Mutating a minibinder against a bacterial OsmC-like protein

An exposed β-strand offers a row of backbone hydrogen bonds, but a partner that pairs with it must also suit the side chains around it. On this bacterial OsmC-like protein, those include charged groups along the strand and hydrophobic ones on the neighbouring loop and helices. The starting 89-residue binder laid its first strand along the target's and set a helix beside it.

Target sequence: MSMSKSNIRRYEAKAQTTNTFGRVLCSCRNHHFIVDGPVQNGCPGEEVTPGEYFLAGIAACGVELLQVLAHQEETHLKSVNVDIAGEMDRSSPIHPEFTLFNSIRLKFRLEGVSIDRGQQLVESFKGR

Starting binder: GIVEIVIDIKVEYKERPNGEEVLIFNVTPYRILPDGESEEPIPQESIIGANVSVAKRQALFSPLVEDAEVEVEEEDDYTLIIVLIIRRR

Modelled complex:
């Protein structure tokens, strides 16, 4: 009779060191990719950084959800682009202990929909 | 047609008198008009859900944060305030 716990969806990722300081081997299921710490931490900073993967994850979710919502509502959507940018002001951090962006800007660009319908999709995509 | 919508999020930290640590997200949504240069504010109440998700993801990105409880406050028709009460690990 443990009904409430059956609604849990589990997502996993693994990260491990490599032979290069600050270069991390990550994996999700059967996919592997390299993540570099940033140069300001003494890391290589050549591959995508953790902060960039974080921003990319938000943007990718935005694109996917808009497509899913449009499909569910039978709205034709020719294309979706989401640009995301985050700013960290190291001279004026949000908090000395928390690593946080001072600001985040998202820009959605939808093609193939009316202005009203496009706004409705963006406005409701988390409510579904 | 092309529809362009921008969401600007500014982040602040504050400790309440009762000791709660909060992150405050000031959210300003607007549409870029077809001329590509003019901007039109969008009523913020329609973007509450999406911005709560972004705010929680930002807070939980920090390894020191275990959980974040959401409060939503509206400053006016065009500015959404999201307050996250954070709990440390």
């Amino acid at each position: 009779m443990s009904m409430s716990k059956s609604n849990i969806r589990r997502y996993e990722a693994k990260a491990q060191t490599t032979n290069t300081f600050g270069r991390v081997l990550c994996s999700c299921r059967n996919h592997h990719f390299i993540v570099d710490g940033p140069v300001q931490n003494g890391c290589p900073g050549e591959e995508v950084t953790p902060g960039e993967y974080f921003l990319a994850g938000i943007a990718a979710c935005g694109v996917e959800l808009l497509q899913v919502l449009a499909h569910q509502e039978e709205t034709h959507l020719k294309s979706v682009n989401v640009d995301i940018a985050g700013e960290m002001d190291r001279s004026s951090p949000i908090h000395p202990e928390f690593t946080l962006f001072n600001s985040i800007r998202l820009k959605f660009r939808l093609e193939g929909v009316s202005i009203d319908r496009g706004q409705q999709l963006v406005e409701s995509f988390k409510g579904r | 047609g092309i529809v362009e919508i921008v969401i600007d999020i500014k982040v602040e930290y504050k400790e309440r008198p009762n000791g709660e640590e909060v992150l405050i997200f000031n959210v300003t949504p607007y549409r870029i008009l077809p001329d590509g240069e003019s901007e039109e504010p969008i009523p913020q109440e329609s973007i509450i859900g999406a911005n709560v998700s972004v705010a929680k993801r930002q807070a939980l990105f920090s390894p020191l944060v275990e959980d974040a409880e959401v409060e939503v406050e509206e400053e006016d028709d065009y500015t959404l305030i999201i307050v996250l009460i954070i709990r440390r690990r």

All structures and outcomes here were computed, so a score is a prediction of binding and not a measurement. Each mutant was compared with the template, the best design up to that point. Target residues are labelled as such, and all others are the binder's.

1. E4P and I5G changed the first strand, where E4 formed a salt bridge with target K107 and I5 lay against target Q119 and V122. The mutant scored below the template. The salt bridge and the I5 side-chain contacts were gone, although G5 kept the backbone hydrogen bond to target F108. Proline and glycine both favor strands poorly, so either could have contributed.

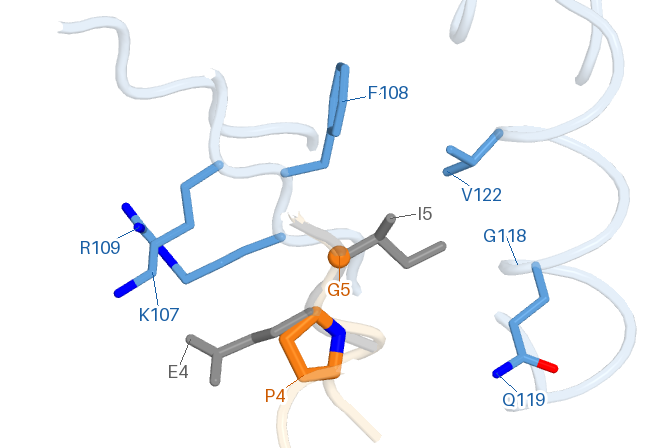
E4P and I5G near target K107, F108, Q119 and V122, with old side chains gray, new ones orange and target residues blue. The close-ups each come from a single predicted structure, whose polar contacts are dashed; some don't hold up in repeat predictions, and the text doesn't count them.

2. I9V, V11I, S46D and R57F came together. I9 touched target I104, V11 target I94 and N102, S46 target E123, and R57 target F54. This mutant scored far below the template. The strand pairing survived and I11 and F57 each gained a contact, but D46 sat close to target E123. Repulsion between the two acids was a plausible cause, though it was not isolated.

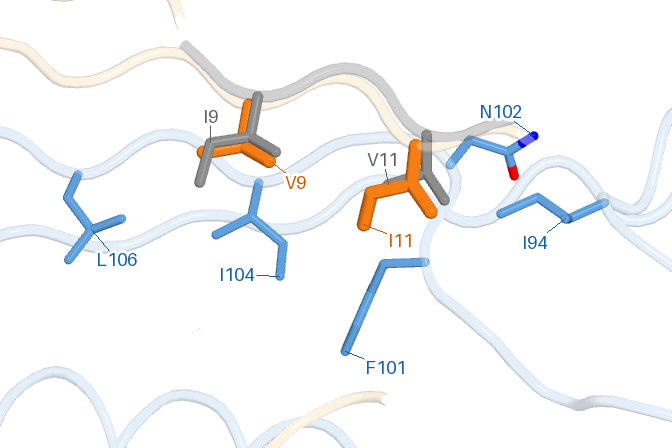
I9V and V11I with target I94, N102 and I104.

3. F61W enlarged a helix residue that rested against target F54. The mutant scored above the template and replaced it. W61 kept that contact and also reached target G51 and M88. The broader indole ring probably covered more of this nonpolar patch, where the glycine left room for it.

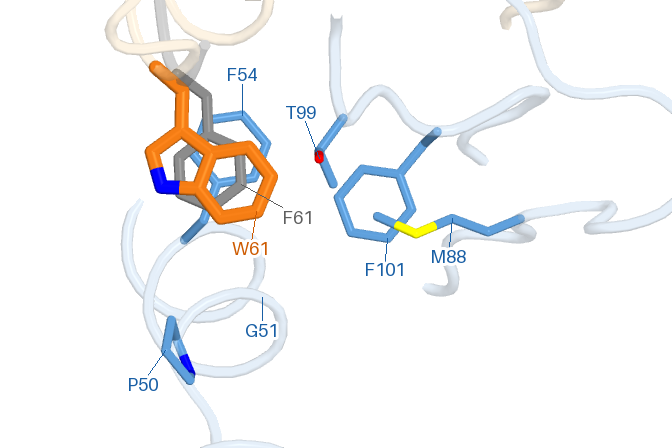
F61W with target G51, F54 and M88.

4. The mutations were V3S, I5M, S46T and L64V. V3 had met target I115 and G118, I5 target Q119 and V122, S46 target E123, and L64 target E97 and F98. The score came in below the template's. S3 made hydrogen bonds to the backbone of target V113 through I115, but M5 lost target Q119 and V64 lost target E97. The new polar bonds may not have repaid the thinner packing.

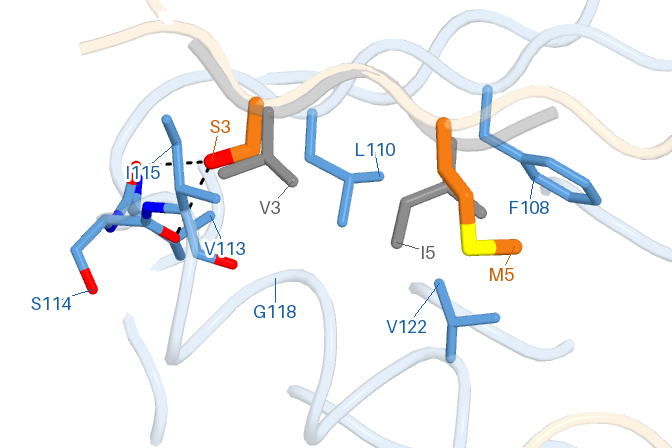
V3S and I5M with target F108, V113, S114, I115 and V122.

5. L23R altered the second strand, where leucine lay against target L100. The score fell far below the template's. R23 lost that contact and only grazed target E97 and T99. Putting a charge in place of a leucine-to-leucine contact was the likely cost.

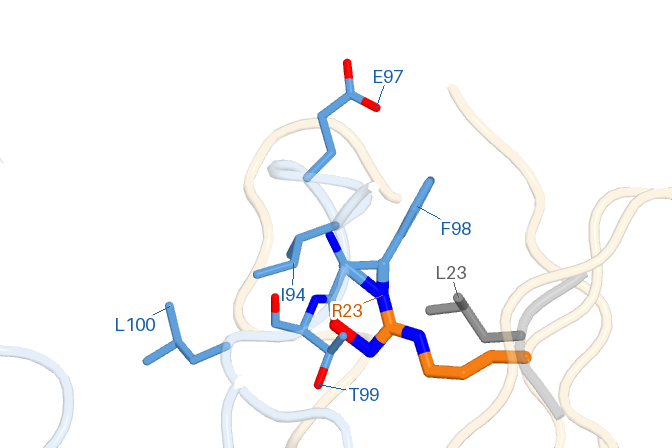
L23R with target E97, T99 and L100.

6. R88K exchanged one base for another at a residue that formed a salt bridge with target E97 and leaned on target F98. The mutant scored below the template. K88 kept both interactions, so the contacts did not explain the drop. Arginine's flat guanidinium group may have suited an acid and an aromatic ring better than lysine's amine did.

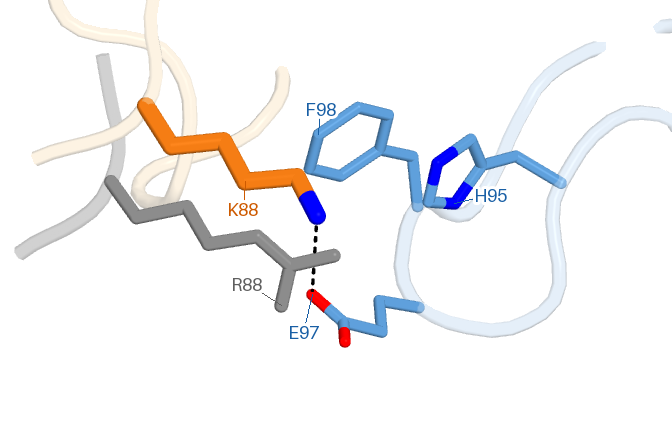
R88K with target E97 and F98.

7. Y13I replaced a tyrosine that sat against target I94 and H95. It scored far below the template. I13 still touched both, leaving no obvious explanation among its contacts. A flat ring may have covered this loop better than a short, branched side chain.

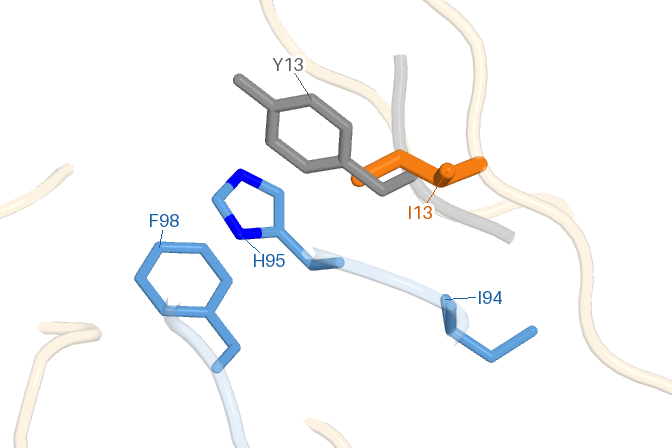
Y13I with target I94 and H95.

8. V11W changed a strand residue that contacted target I94 and N102. The result was a score far below the template's. W11 kept target I94 and the backbone bond to target N102 but no longer nestled against the latter, and nearby I9 lost its packing with target I104. The indole was probably too bulky for this end of the paired strands.

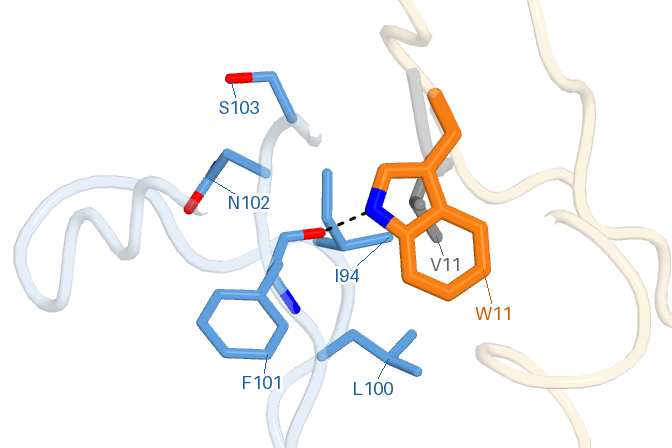
V11W with target I94 and N102.

9. S46A and N51A both lay in the helix, where S46 touched target E123 and N51 had no lasting target contact. Scoring above the template, this mutant took its place. A46 made a backbone hydrogen bond with target E123, I5 gained packing against target F108, and A51 stayed clear of the target. Alanine favors helices, so either mutation might have steadied this one.

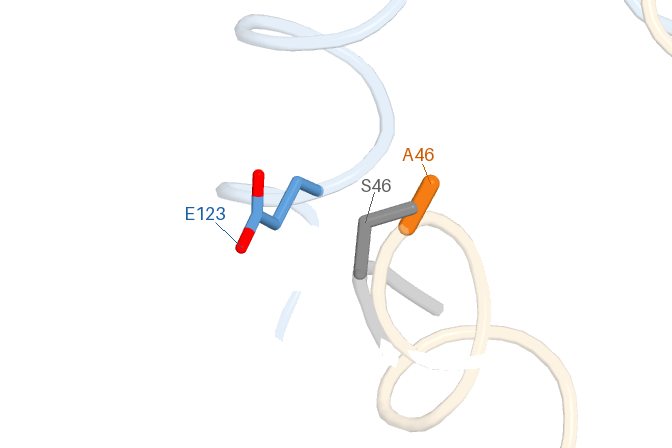
S46A beside target E123, with the old binder laid onto the new pose.

10. Q44L was paired with the reversion W61F. Q44 had no persistent target contact, while W61 by now touched target G51, F54, M88, T99 and F101. The pair scored below the template. F61 retained only target F54, and L44 gained nothing. Together with mutant 3, this pointed to the smaller ring as the cause.

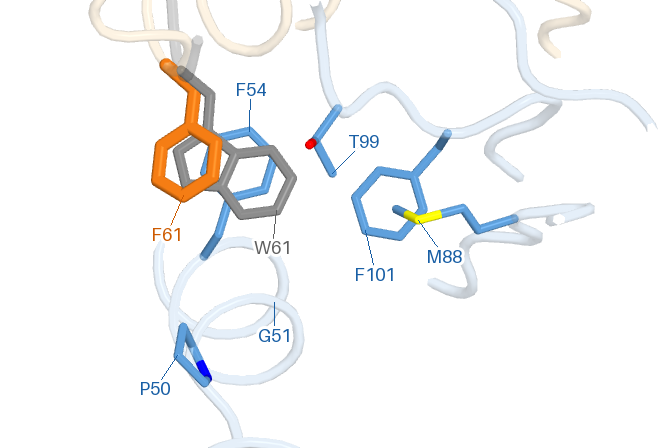
W61F with target G51, F54, M88, T99 and F101.

11. Y78D put an acid at a loop position with no regular target contact. The mutant scored about level with the template, which was retained. D78 also stayed away from the target, which probably explained why so different a side chain mattered so little.

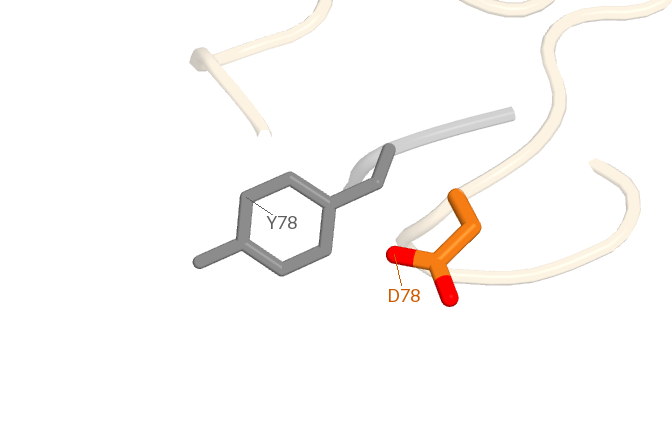
Y78D, with no target residue close enough to be drawn.

12. I5N and V11L altered the first strand, where I5 lay against target F108, Q119 and V122, and V11 against target I94 and N102. The score dropped below the template's. N5 traded its packing for a hydrogen bond to target Q119, while L11 gained target L100 but kept only its backbone bond with target N102. Either lost hydrophobic contact at position 5 or added bulk at 11 could have been responsible.

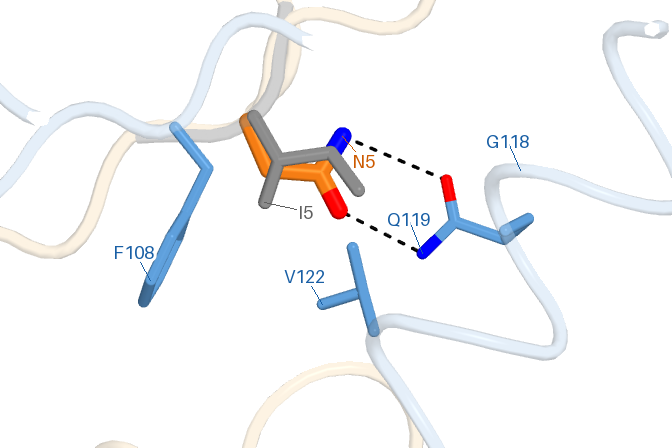
I5N with target F108, Q119 and V122.

13. V11T, E12K, K14R and I47V were combined. V11 contacted target I94 and N102, E12 and I47 merely brushed target I94 and V122 respectively, and K14 made no consistent contact. The mutant scored above the template and succeeded it. T11 kept target I94 and the backbone bond to target N102, and Q58 switched its hydrogen bond from the backbone of target T99 to that of target F101. K12, R14 and V47 had little or no target contact. Threonine preserved valine's compact, strand-friendly shape, but no single mutation could be credited.

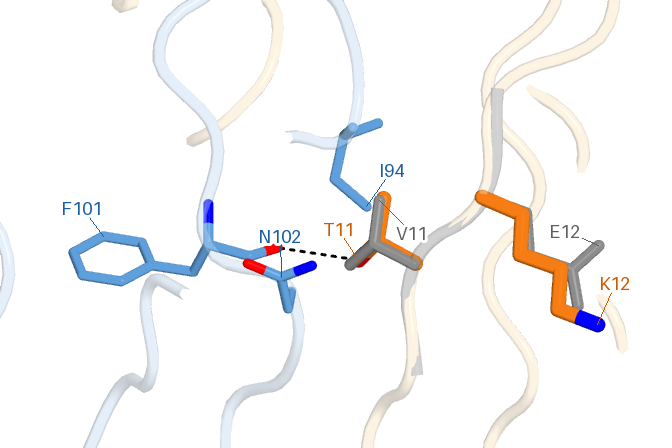
V11T and E12K with target I94, F101 and N102.

14. This mutant carried R31Y, G49V, K56E and R57F. R31 touched target I115, and R57 stretched across target F54, I58 and C61. G49 lightly met target F125 and G127, as K56 did target R128. It scored far below the template. Y31 made hydrogen bonds to target Q119 and E123, but F57 kept only target F54, and E4 lost its salt bridges to target K107 and R109. R57F had now appeared in two large declines, though never alone.

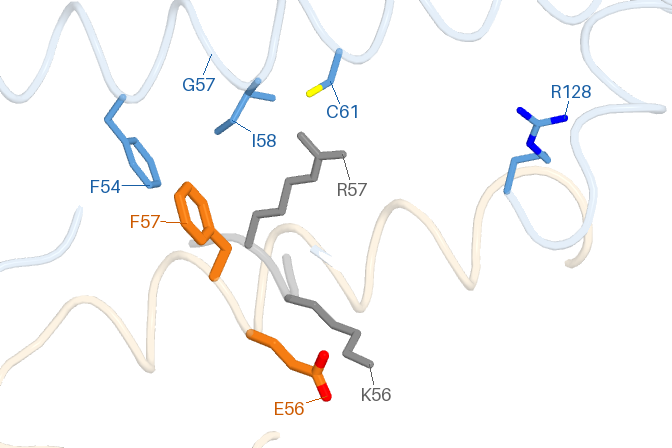
K56E and R57F with target F54, I58, C61 and R128.

15. V3A shortened a side chain that touched target V113 and I115. The score was essentially level with the template's, and V3 stayed. A3 kept target I115 and the backbone bond to target L110, while R31 gained a salt bridge to target D116. Small adjustments nearby may have offset the lost methyl groups.

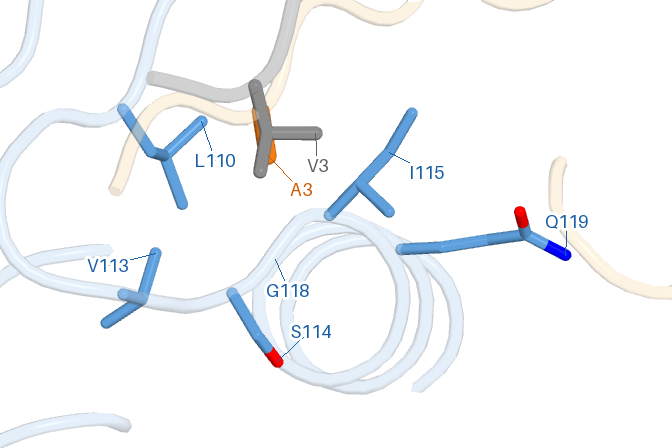
V3A with target L110, V113, I115 and G118.

16. E21I and I42H changed two peripheral residues, with E21 skimming target H95 and F98 and I42 skimming target Q119. The mutant landed far below the template. I21 settled against target F98 and H42 against target Q119, but R88 lost its packing with target F98, and I5 its packing with target F108. The new contacts may have displaced more useful ones.

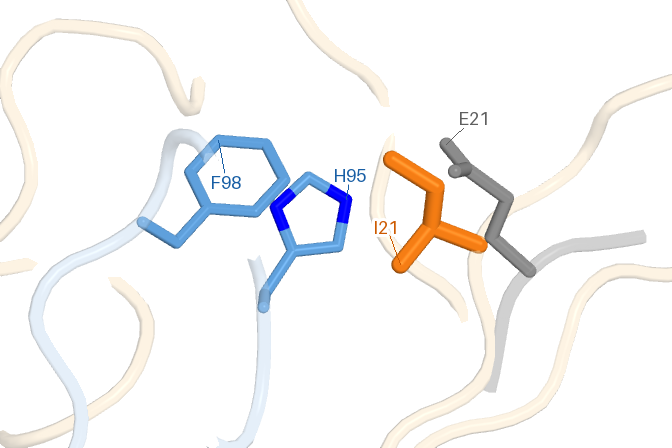
E21I with target H95 and F98.

17. V3A returned alongside K10F. V3 touched target V113 and I115, and K10 had only marginal contact with target N102 and S103. The two scored on a par with the template and were not kept. A3 behaved as before, and F10 rested against target S103. A small polar residue probably offered the ring little to bury.

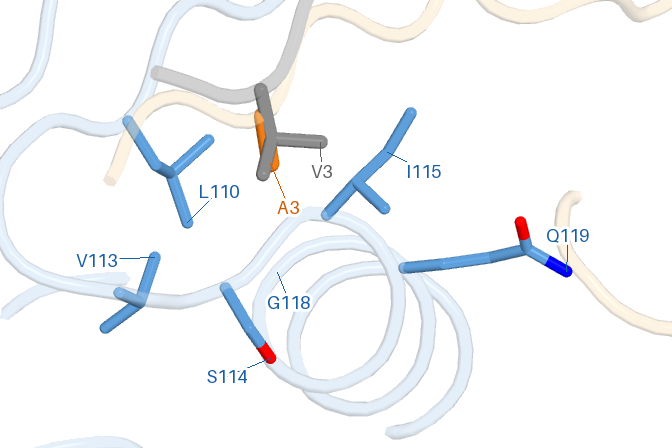
V3A with target L110, V113 and I115.

18. Q58A was made with E66S. Q58 lay against target L100 and F101 and hydrogen-bonded to the latter's backbone, whereas E66 had no stable target contact. The mutant scored about the same as the template, which stood. A58 made only glancing contacts and S66 none, but S62 gained a hydrogen bond to the backbone of target T99, which may have compensated.

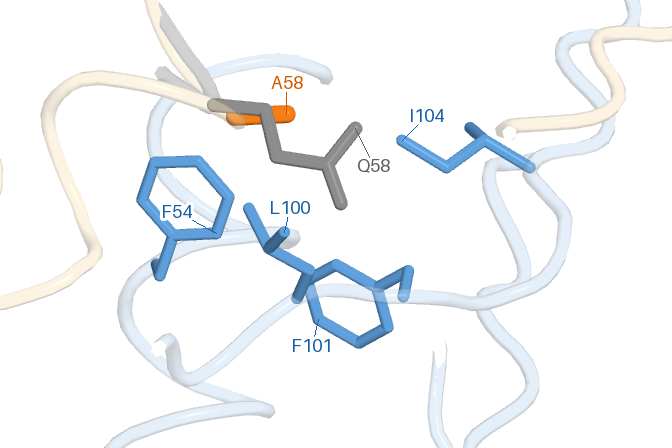
Q58A with target F54, L100, F101 and I104.

19. I7Y placed a ring where isoleucine lay against target L106 and F108. The score was below the template's. Y7 kept both and reached target V122, but I5 lost its packing with target F108, and A46 its backbone bond to target E123. The larger side chain probably crowded its neighbours.

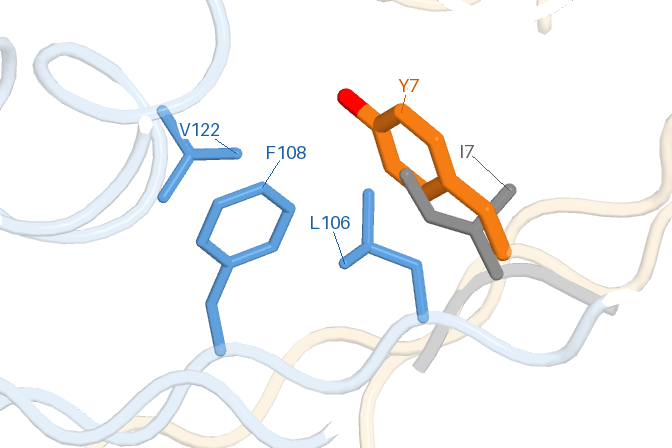
I7Y with target L106, F108 and V122.

The best design was mutant 13, which carried V11T, E12K, K14R, S46A, I47V, N51A and F61W. It scored far above the starting binder, and its interface was predicted with confidence.

Final binder: GIVEIVIDIKTKYRERPNGEEVLIFNVTPYRILPDGESEEPIPQEAVIGAAVSVAKRQALWSPLVEDAEVEVEEEDDYTLIIVLIIRRR

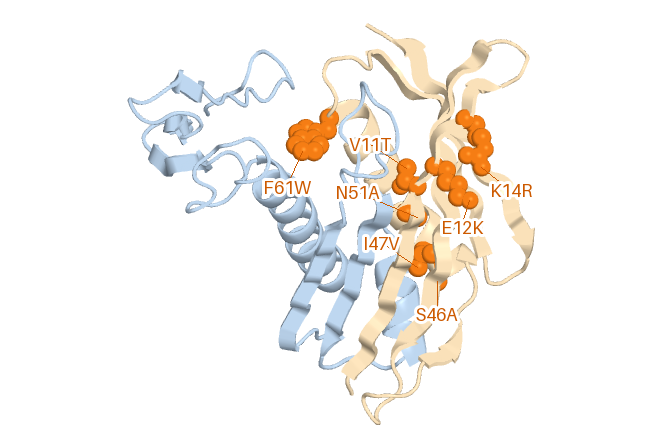
The final complex, with the target pale blue, the binder pale orange and the side chains that differ from the start as orange spheres.

For this target, the predictions favored a binder strand paired through positions 3, 5, 7, 9 and 11 with target L110, F108, L106, I104 and N102. They preferred isoleucine at 5 and 7 and a compact valine or threonine at 11, while position 3 tolerated alanine. Acids at 4 and 8 complemented the target's basic R105, K107 and R109.

Along the target loop from I94 to L100, the predictions favored an aromatic Y13, a hydrophobic L23 and arginine over lysine at 88. In the helix, the clearest gain was tryptophan at 61, spread over target G51 and F54. The best design also kept the long R57 and had alanine at 46, while Q58 appeared replaceable.

The predictions disfavored large rings at 7 and 11 and a positive charge at 23. Less certainly, since these came in combinations, they argued against proline or glycine within the paired strand, an acid at 46 beside target E123, and phenylalanine at 57.